# Refining a minibinder on the helical face of a TetR/AcrR regulator

The surface this binder covers is built mostly from helices, with nonpolar patches interspersed with asparagine and glutamine side chains. It belongs to a TetR/AcrR family transcriptional regulator from the Alteromonas/Salinimonas group. All structures and binding verdicts here are predictions, and none has been checked by experiment.

Target sequence: MYEPNTLLDKATELFWQKGYQATSMRDIQQALDLRPGSLYSRFQGKSELFEKVIVHYAEQILARLEQTAQSEDGFEATRDMFRQELIKPAELRYQRQCLLLNALAQSSKLEDRAAQALEHAMAKMLQGFIGLAAALQEKSLISGEVAPAQVGQWLQIQFVGLRNAAYFANDDEQVMYFIDKLIIDLQSEWPAS

Starting binder: MDYEYLKYTVKFIIKYANDNNVDSALGIIFYIIYAYAKVNGGIDKDDLKELLKLIEDFLKRHQ

The two are predicted to dock like this:
């Protein structure tokens, strides 16, 4: 009945491309192919739609982290997930940046609900990285002698930083080099016995 | 806008870093500053001072 993935996918792309501040209600109506009445029956306005986009975007990243954690090819799956997130063709360059961090940077005054959704989304992403770390430990690919949270926190800050660099550098070979180095560092920081 | 994205990424890394990953957090912070400066042909002096203050405060909290 409610089809949030289709509408939220379109809204996510719009906000990713234009940013929250620059996106008008007219832009939203056109992108979602909705009349004003239909838009208001689903959302109270731009802020509520963006709140839903934040949740939707975070759930997509979390799902990818969970799928990666379930893979038998732990390090290779992690490398591939990072490559898919950080390396985009030129026409999709805006997707290299993190929607959530870009929202923080663009708005000194998100409404409280959107700001809270953003903080909650970041905490959920950390749990995703902790789950990936735990899966690598369970497969004996890295040391099981440290708390998964320690590895997961490291993974999150590396991924977030590399995503930022990939957006600025626009040099896919250099980004791939740093992804490969991250995988090496993951092994050398917590070597399996 | 691009500087704000850099700044908030630095703030995020600092927020989620801990005593066990200070060196790796610094490494990625300096790399993203370099990447930003390379694309923009440098970095505004006041912006760099702001980032260095964030890094200094981070280091004080972690020894």
């Amino acid at each position: 009945m409610y089809e949030p993935n289709t509408l939220l996918d379109k809204a996510t792309e719009l906000f990713w491309q234009k940013g929250y501040q620059a996106t008008s209600m007219r832009d939203i109506q056109q992108a979602l192919d909705l009349r004003p009445g239909s838009l208001y029956s689903r959302f109270q306005g731009k802020s509520e739609l963006f709140e839903k986009v934040i949740v939707h975007y975070a759930e997509q990243i979390l799902a990818r982290l969970e799928q990666t954690a379930q893979s038998e090819d732990g390090f290779e799956a992690t490398r591939d997930m990072f490559r898919q997130e950080l390396i985009k063709p030129a026409e999709l360059r805006y997707q290299r940046q993190c929607l959530l961090l870009n929202a923080l940077a663009q708005s000194s005054k998100l409404e409280d609900r959107a700001a809270q959704a953003l903080e909650h989304a970041m905490a959920k992403m950390l749990q995703g990285f902790i789950g990936l770390a735990a899966a690598l430990q369970e497969k004996s690919l890295i040391s099981g002698e440290v708390a998964p949270a320690q590895v997961g926190q490291w993974l999150q800050i590396q991924f977030v930083g590399l995503r930022n660099a990939a957006y600025f550098a626009n040099d896919d070979e250099q980004v791939m080099y740093f992804i490969d180095k991250l995988i090496i560092d993951l092994q050398s920081e917590w070597p399996a016995s | 806008m691009d500087y704000e994205y850099l700044k908030y990424t630095v703030k995020f890394i600092i927020k989620y870093a801990n005593d066990n990953n200070v060196d790796s957090a610094l490494g990625i912070i300096f790399y993203i500053i370099y990447a930003y400066a390379k694309v923009n042909g440098g970095i505004d002096k006041d912006d760099l001072k702001e980032l260095l203050k964030l890094i200094e405060d981070f280091l004080k909290r972690h020894q």

The 63-residue binder meets the target through two helices and the loop between them. Below, residues numbered up to 63 are the binder's, and all higher numbers are the target's. Each step makes several substitutions in the current lead, the best design so far, so no single substitution can be assigned the result with certainty.

## The two helices and their footprint

Step 1 applies p.Tyr16Thr + p.Ile32Met + p.Ala35Gln to the starting design. In the first helix, Tyr16 touches target Leu126. In the second, Ile32 covers Gly161, Asn164 and Ala165, and Ala35 meets Ala165. The variant is superior by the score and becomes the current lead. Thr16 now rests on Ile157, Met32 stays over Gly161 and Asn164, and Gln35 extends to Ala169 and hydrogen-bonds to Gln174. Small target residues probably leave room for glutamine's longer reach.

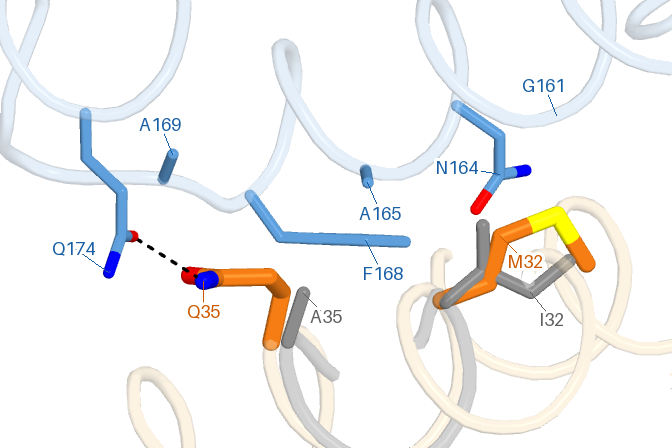
Close-up of p.Ile32Met and p.Ala35Gln near target Gly161, Asn164, Ala165 and Gln174, with old side chains gray, new ones orange and target residues blue. These views use one predicted model apiece and draw its polar contacts as dashes; a bond that most other predictions lack is treated as absent in the text.

Step 2 is p.Glu4Arg + p.Phe12Leu + p.Ile28Phe. Glu4 grazes target Ala105, Phe12 sits among Leu101, Met122, Gln156 and Val160, and Ile28 lies on Gly161 and Leu162. The score rates this far inferior, and no reliable binding mode emerges. Removing one ring from a nonpolar patch while adding another against a glycine may disturb the fit of both helices.

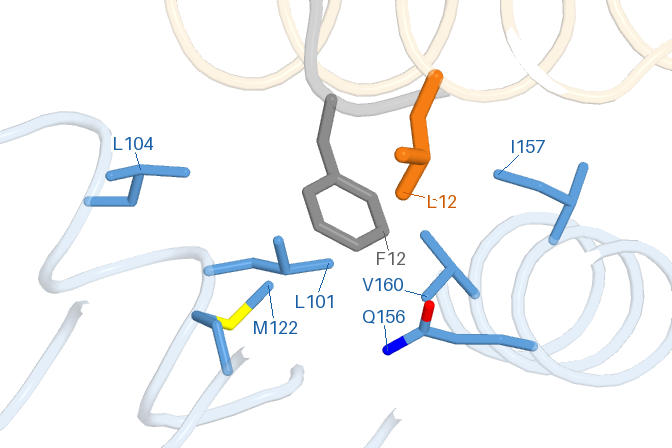
The p.Phe12Leu substitution among target Leu101, Met122, Gln156 and Val160.

In step 3, p.Met1Val + p.Ser24Asn alters a terminus with no lasting target contact and a serine that hydrogen-bonds to Trp154 and, through backbone, to Gln158. The result is inferior. Val1 remains unengaged, while Asn24 leans on Trp154 without either bond, making position 24 the likelier cause.

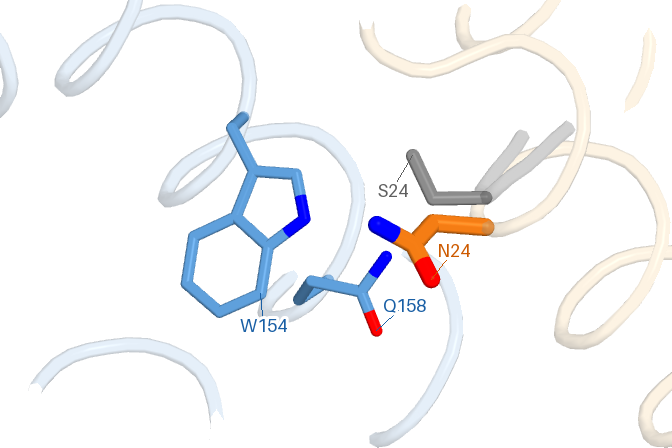
The p.Ser24Asn substitution beside target Trp154 and Gln158.

Step 4, p.Glu4Val + p.Tyr36Phe, replaces the glutamate skimming target Ala105 and the tyrosine lying against Phe168. By the score it is inferior to the current lead. Val4 sits more closely on Ala105 and Phe36 keeps Phe168, so the contacts do not explain the decline.

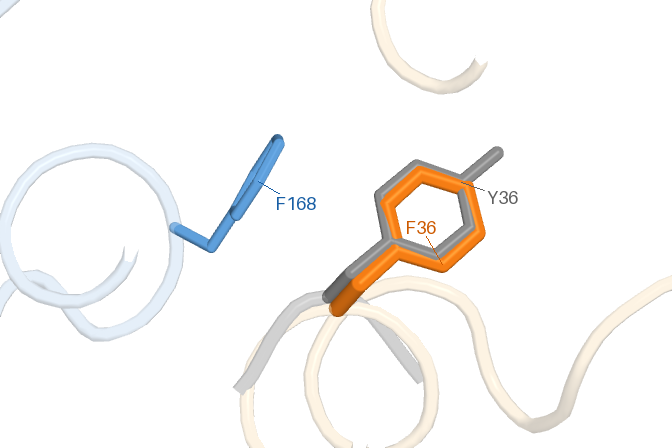
The p.Tyr36Phe substitution against target Phe168.

Step 5 combines p.Phe12His + p.Ser24Thr, changing the ring between target Leu101 and Val160 and the serine bonded to Trp154. This pair proves far inferior, and the binder cannot be placed with confidence. A polar imidazole may suit the nonpolar patch poorly, and threonine's extra methyl may crowd the hydroxyl's site.

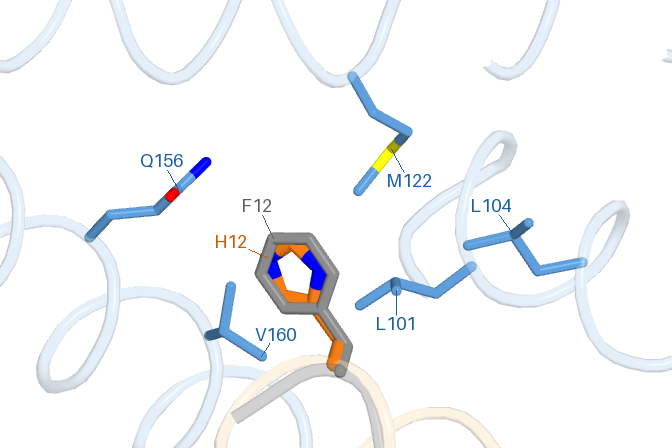
The p.Phe12His substitution near target Leu101, Met122 and Val160.

## The connecting loop and the N-terminus

Step 6 makes p.Ala17Lys + p.Asn21Ala in the loop. Both original residues brush target Ile157, and Asn21 also skims Gln153 and Trp154. The score finds the variant far inferior. Lys17 has no stable partner, Ala21 only grazes Ile157, and although Asn18 gains a hydrogen bond to Gln150, Tyr31 loses one to Gln174. Such lightly engaged residues may matter mainly for the loop's shape.

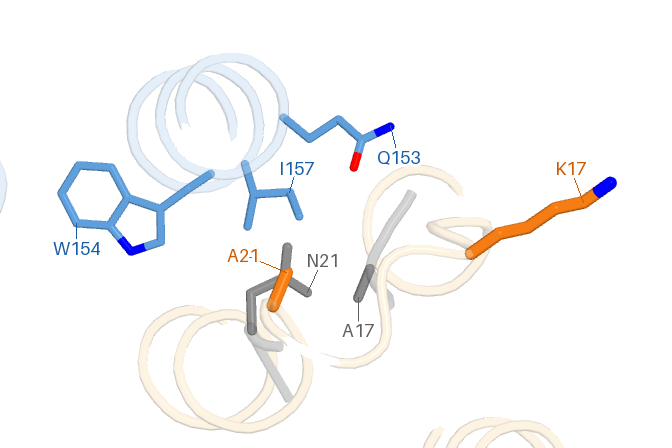
The p.Ala17Lys and p.Asn21Ala substitutions near target Gln153, Trp154 and Ile157.

Step 7 brings p.Met1Tyr + p.Asn20Asp. Met1 has no regular partner, and Asn20 touches target Gln150. Again the design is far inferior. Yet Tyr1 hydrogen-bonds to Asn102 and Gln106, Asp20 keeps Gln150, and Lys15 gains a salt bridge to Glu119, while Tyr31 slips off Leu162. These changes hardly account for the drop, and show that added polar contacts need not improve predicted binding.

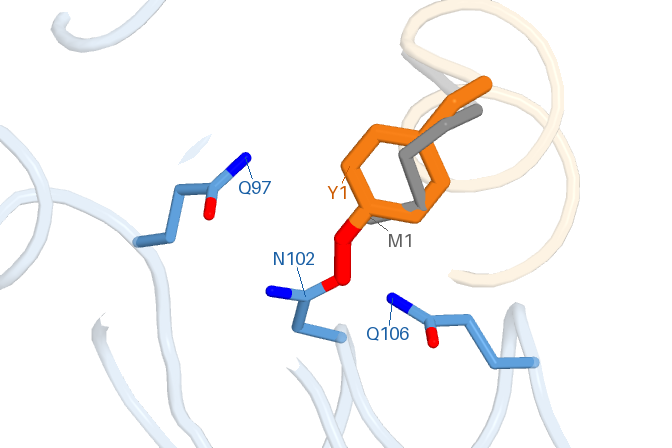
The p.Met1Tyr substitution near target Gln97, Asn102 and Gln106.

## The stretch from target Val160 to Phe178

In step 8, p.Ile28Gln + p.Gln35Tyr replaces the isoleucine over target Gly161 and Leu162 and the glutamine spanning Ala165, Ala169 and Gln174. The outcome is far inferior by the score, with no dependable model of the complex. Burying an amide on a nonpolar surface could be costly, and tyrosine may be too bulky at 35.

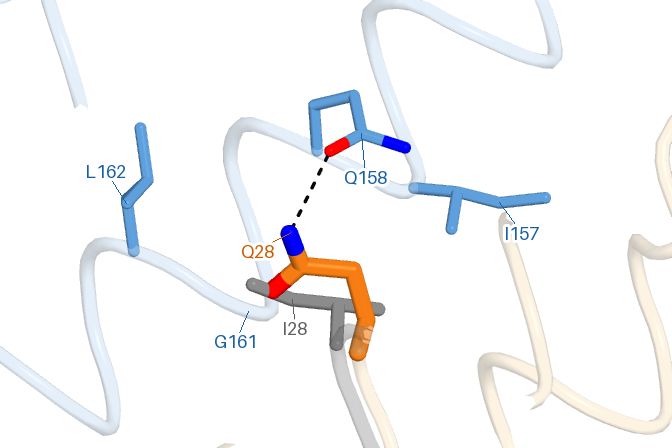
The p.Ile28Gln substitution over target Gly161 and Leu162.

Step 9 is p.Tyr8Phe + p.Thr9Ile + p.Gln35Leu. Tyr8 covers target Leu104 and Ala105, Thr9 touches Val160 and hydrogen-bonds to Asn164, and Gln35 bonds to Gln174. This variant is also far inferior and finds no convincing placement. All three substitutions remove polar groups, two of which served as hydrogen-bond partners for the target, a plausible cost.

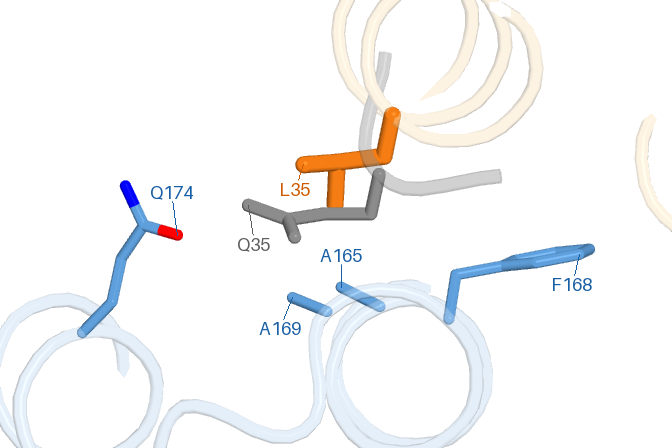
The p.Gln35Leu substitution near target Ala165, Ala169 and Gln174.

Step 10 tries p.Thr9Val + p.Tyr31His + p.Tyr36Ala. Thr9 bonds to target Asn164 and Tyr36 meets Phe168, while Tyr31 touches Leu162, Ala165 and Phe178 and bonds to Gln174. The score ranks it inferior. Val9 fills threonine's place without the hydrogen bond, His31 retains only Ala165 and Phe178, and Ala36 still touches Phe168. Tyr5 also loses its backbone bond to Asn164, so weaker anchoring around that asparagine may contribute.

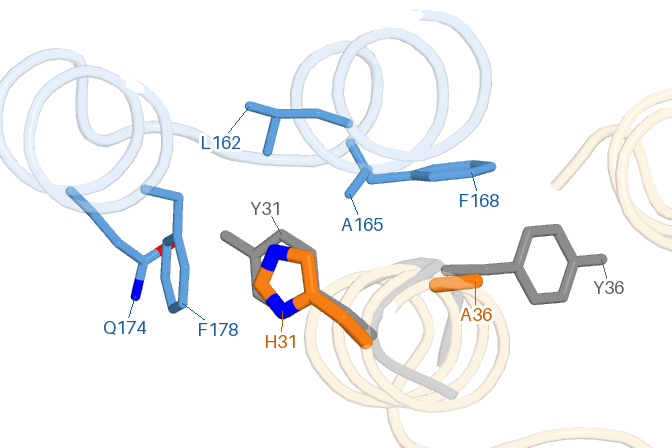
The p.Tyr31His and p.Tyr36Ala substitutions near target Ala165, Phe168, Gln174 and Phe178.

## Around the rim of the interface

Step 11, p.Tyr8Ala + p.Val39Lys, changes the ring on target Leu104 and Ala105 and the valine on Phe168. The variant is superior by the score and takes over as the current lead. Ala8 keeps Ala105, and Lys39 keeps Phe168 despite lying near the positively charged Arg93. The contacts offer no clear reason for the gain, but position 8 evidently does not need a ring.

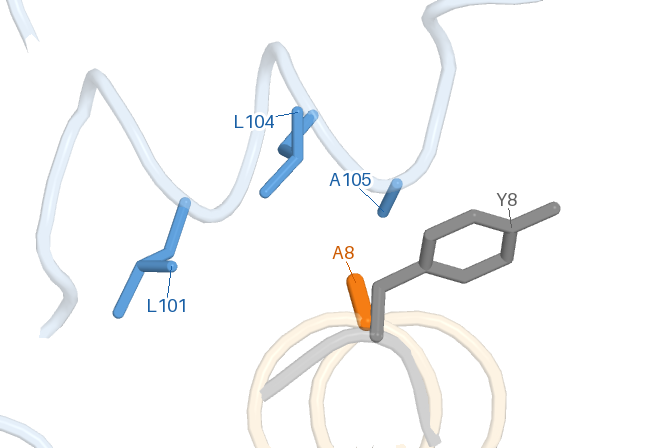
The p.Tyr8Ala substitution beside target Leu101, Leu104 and Ala105.

Step 12 introduces p.Asn20His + p.Tyr31Met. Asn20 touches target Gln150, and Tyr31 lies on Ala165 and Phe178 with a hydrogen bond to Gln174. This design comes out superior, and both substitutions are carried forward. His20 keeps Gln150 and Met31 keeps both nonpolar partners. Neither Met31 nor Gln35 bonds to Gln174, but Gln35 now reaches Phe178. Flexible methionine may allow closer packing here, making the bonds to Gln174 dispensable.

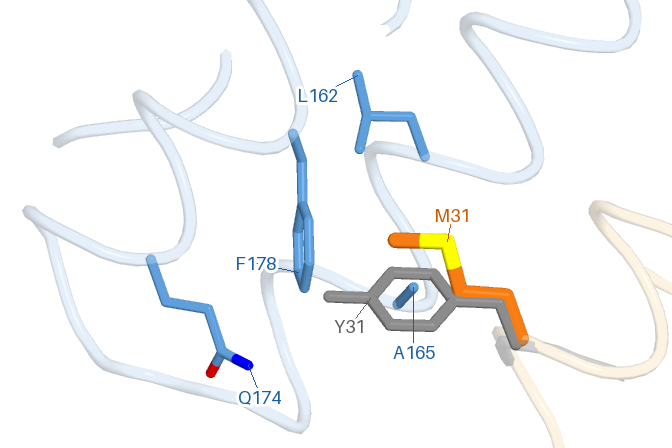
The p.Tyr31Met substitution near target Ala165, Gln174 and Phe178.

## The first helix and its neighbours

Step 13 is p.Glu4Asn + p.Tyr5Trp + p.Leu6Asn. Glu4 grazes target Ala105 and Leu6 rests on Phe168. Tyr5 nestles among Gln97, Leu101, Asn102, Asn164 and Tyr167, hydrogen-bonding to the Cys98 backbone and, through its own backbone, to Asn164. By the score, the variant is far inferior. Asn4 stays marginal, Trp5 adds Phe168 and a bond to Asn102 but loses both of tyrosine's bonds, and Asn6 trades Phe168 for a bond to Asn164. The site seems to reward tyrosine's particular geometry more than extra bulk.

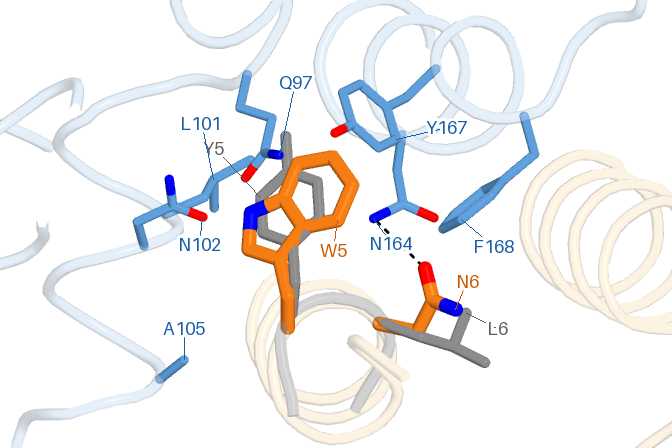
The p.Tyr5Trp and p.Leu6Asn substitutions near target Gln97, Asn102, Asn164 and Phe168.

Step 14 applies p.Tyr5His + p.Ile13Phe + p.Lys39Val to the tyrosine bonded to target Cys98, the isoleucine on Ile157 and the lysine on Phe168. The result is far inferior, with no trustworthy bound arrangement. Earlier leads accommodate Val39, so suspicion falls on the other two: histidine may not reach Cys98, and phenylalanine may crowd Ile157.

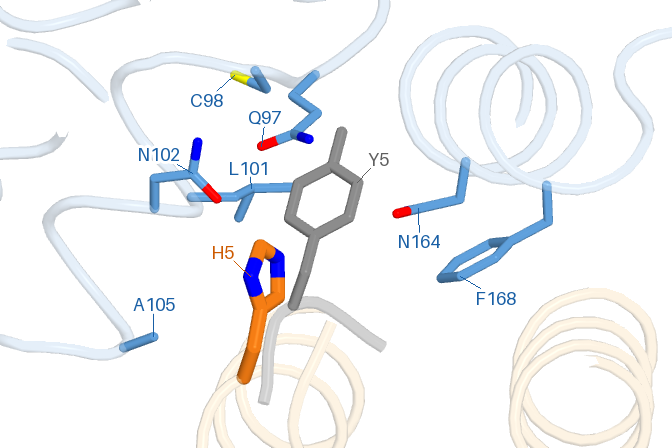
The p.Tyr5His substitution near target Gln97, Cys98, Leu101 and Asn164.

In step 15, p.Phe12Val + p.Ala17Pro changes the ring contacting target Leu101, Leu104, Met122, Gln156 and Val160, and the alanine brushing Ile157. The score places it as inferior. Val12 retains only Leu101 and Met122. Pro17 meets Gln153 and Thr16 bonds to Gln156, but Asn18 loses its bond to Gln153. An underfilled patch probably hurts, although the leucine and histidine variants fare worse, so side-chain size alone cannot explain the series.

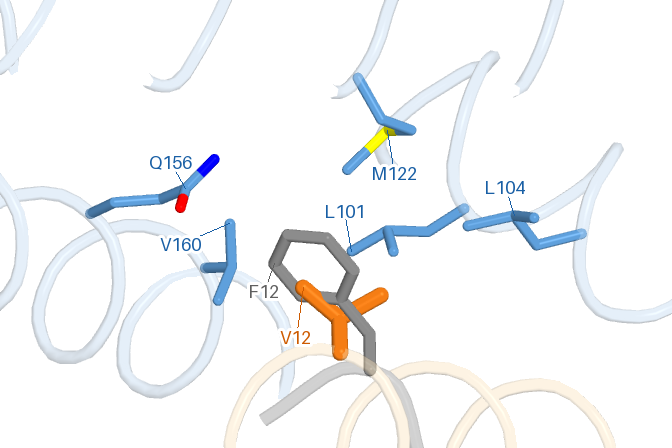
The p.Phe12Val substitution among target Leu101, Leu104, Met122, Gln156 and Val160.

## The ridge around target Ile157 and Ala165

Step 16 pairs p.Leu6Arg + p.Ile28Val. Leu6 touches target Phe168, and Ile28 covers Gly161 and Leu162. The design is far inferior to the current lead. Arg6 keeps Phe168 and bonds to Gln97 and Asn164, while Tyr5 loses its hold on Asn164. Val28 shifts to Ile157. Arginine may displace a useful interaction, and valine may be too short to cover isoleucine's site.

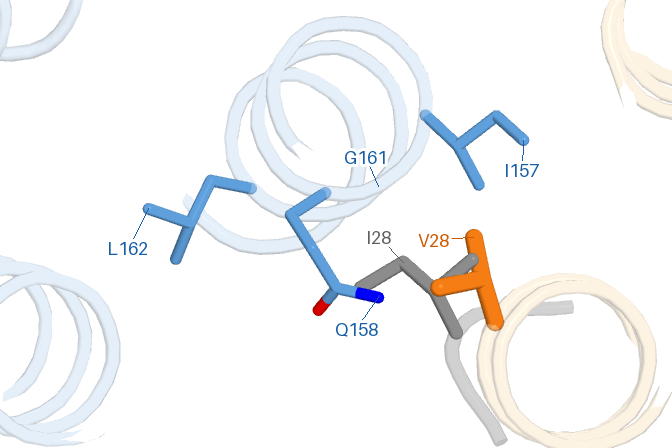
The p.Ile28Val substitution near target Ile157, Gly161 and Leu162.

Step 17 is p.Ser24Asp + p.Gln35Asn. Ser24 bonds to target Trp154 and Gln158, and Gln35 lies across Ala165, Ala169 and Phe178. The score judges the pair inferior. Asp24 keeps the bond to Trp154 but not to Gln158, and Asn35 exchanges its packing for a bond to the Ala165 backbone. Serine's compactness and glutamine's reach both appear useful.

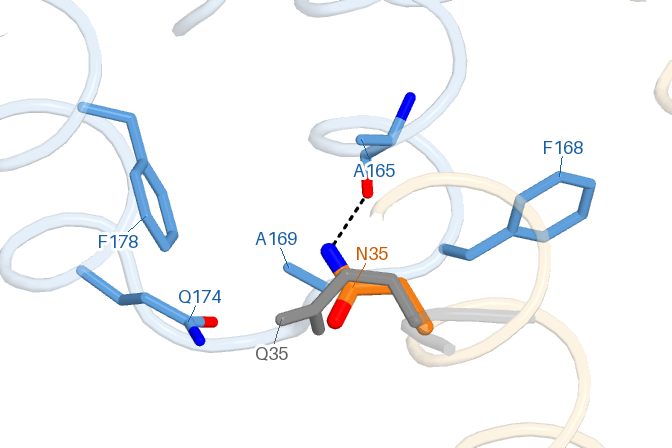
The p.Gln35Asn substitution near target Ala165, Ala169 and Phe178.

Step 18, p.Ile13Thr + p.Asn18Ser, alters the isoleucine on target Ile157 and the asparagine bonded to Gln153. It is inferior by the score. Both contacts survive, although Gln35 leaves Phe178. Threonine may offer Ile157 too little nonpolar surface, but the contacts leave the cause uncertain.

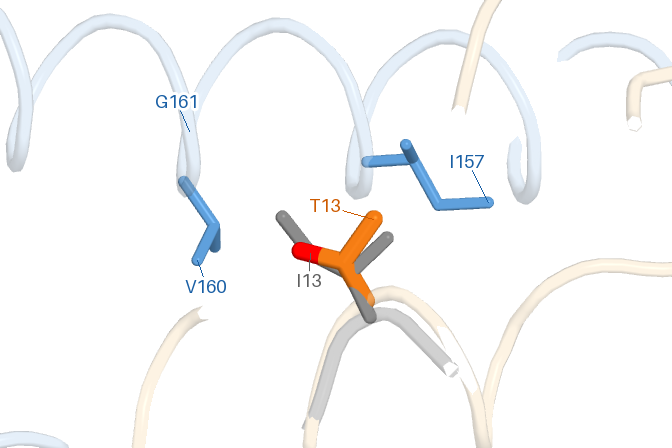
The p.Ile13Thr substitution near target Ile157, Val160 and Gly161.

## The complete interface

The best design is the lead from step 12, carrying p.Tyr8Ala + p.Tyr16Thr + p.Asn20His + p.Tyr31Met + p.Ile32Met + p.Ala35Gln + p.Val39Lys. It is far superior to the starting binder by the score, and its interface is predicted with confidence.

Final binder: MDYEYLKATVKFIIKTANDHNVDSALGIIFMMIYQYAKKNGGIDKDDLKELLKLIEDFLKRHQ

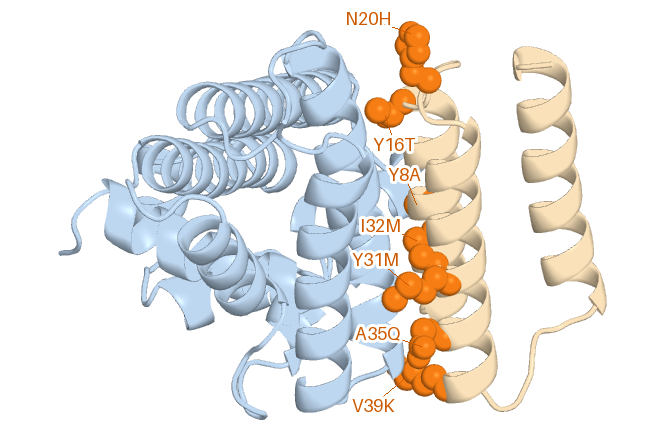
The whole final complex, with the target pale blue, the binder pale orange and side chains that differ from the start as orange spheres.

## What this target wants from a binder

On the binder's first helix, the predictions favor Tyr5 for its hydrogen bond to the target Cys98 backbone, Thr9 for its bond to Asn164, and Phe12 to fill the patch between Leu101, Met122 and Val160. Aliphatic side chains at 6 and 13 suit Phe168 and Ile157, while positions 8 and 16 can be small.

On the second helix, they favor a compact serine at 24 for Trp154 and Gln158, and isoleucine at 28 over Gly161 and Leu162. Long, flexible side chains at 31, 32 and 35 cover the surface around Ala165 and Phe178, and Tyr36 lies against Phe168. The rim accepts His20 and Lys39.

The models argue against resizing residues 5, 12 and 28, removing the hydroxyl at 9, or assuming that lightly engaged loop residues can be changed freely. They also discourage giving up well-fitted contacts to gain new hydrogen bonds. Because substitutions always come in groups, each of these preferences remains an inference.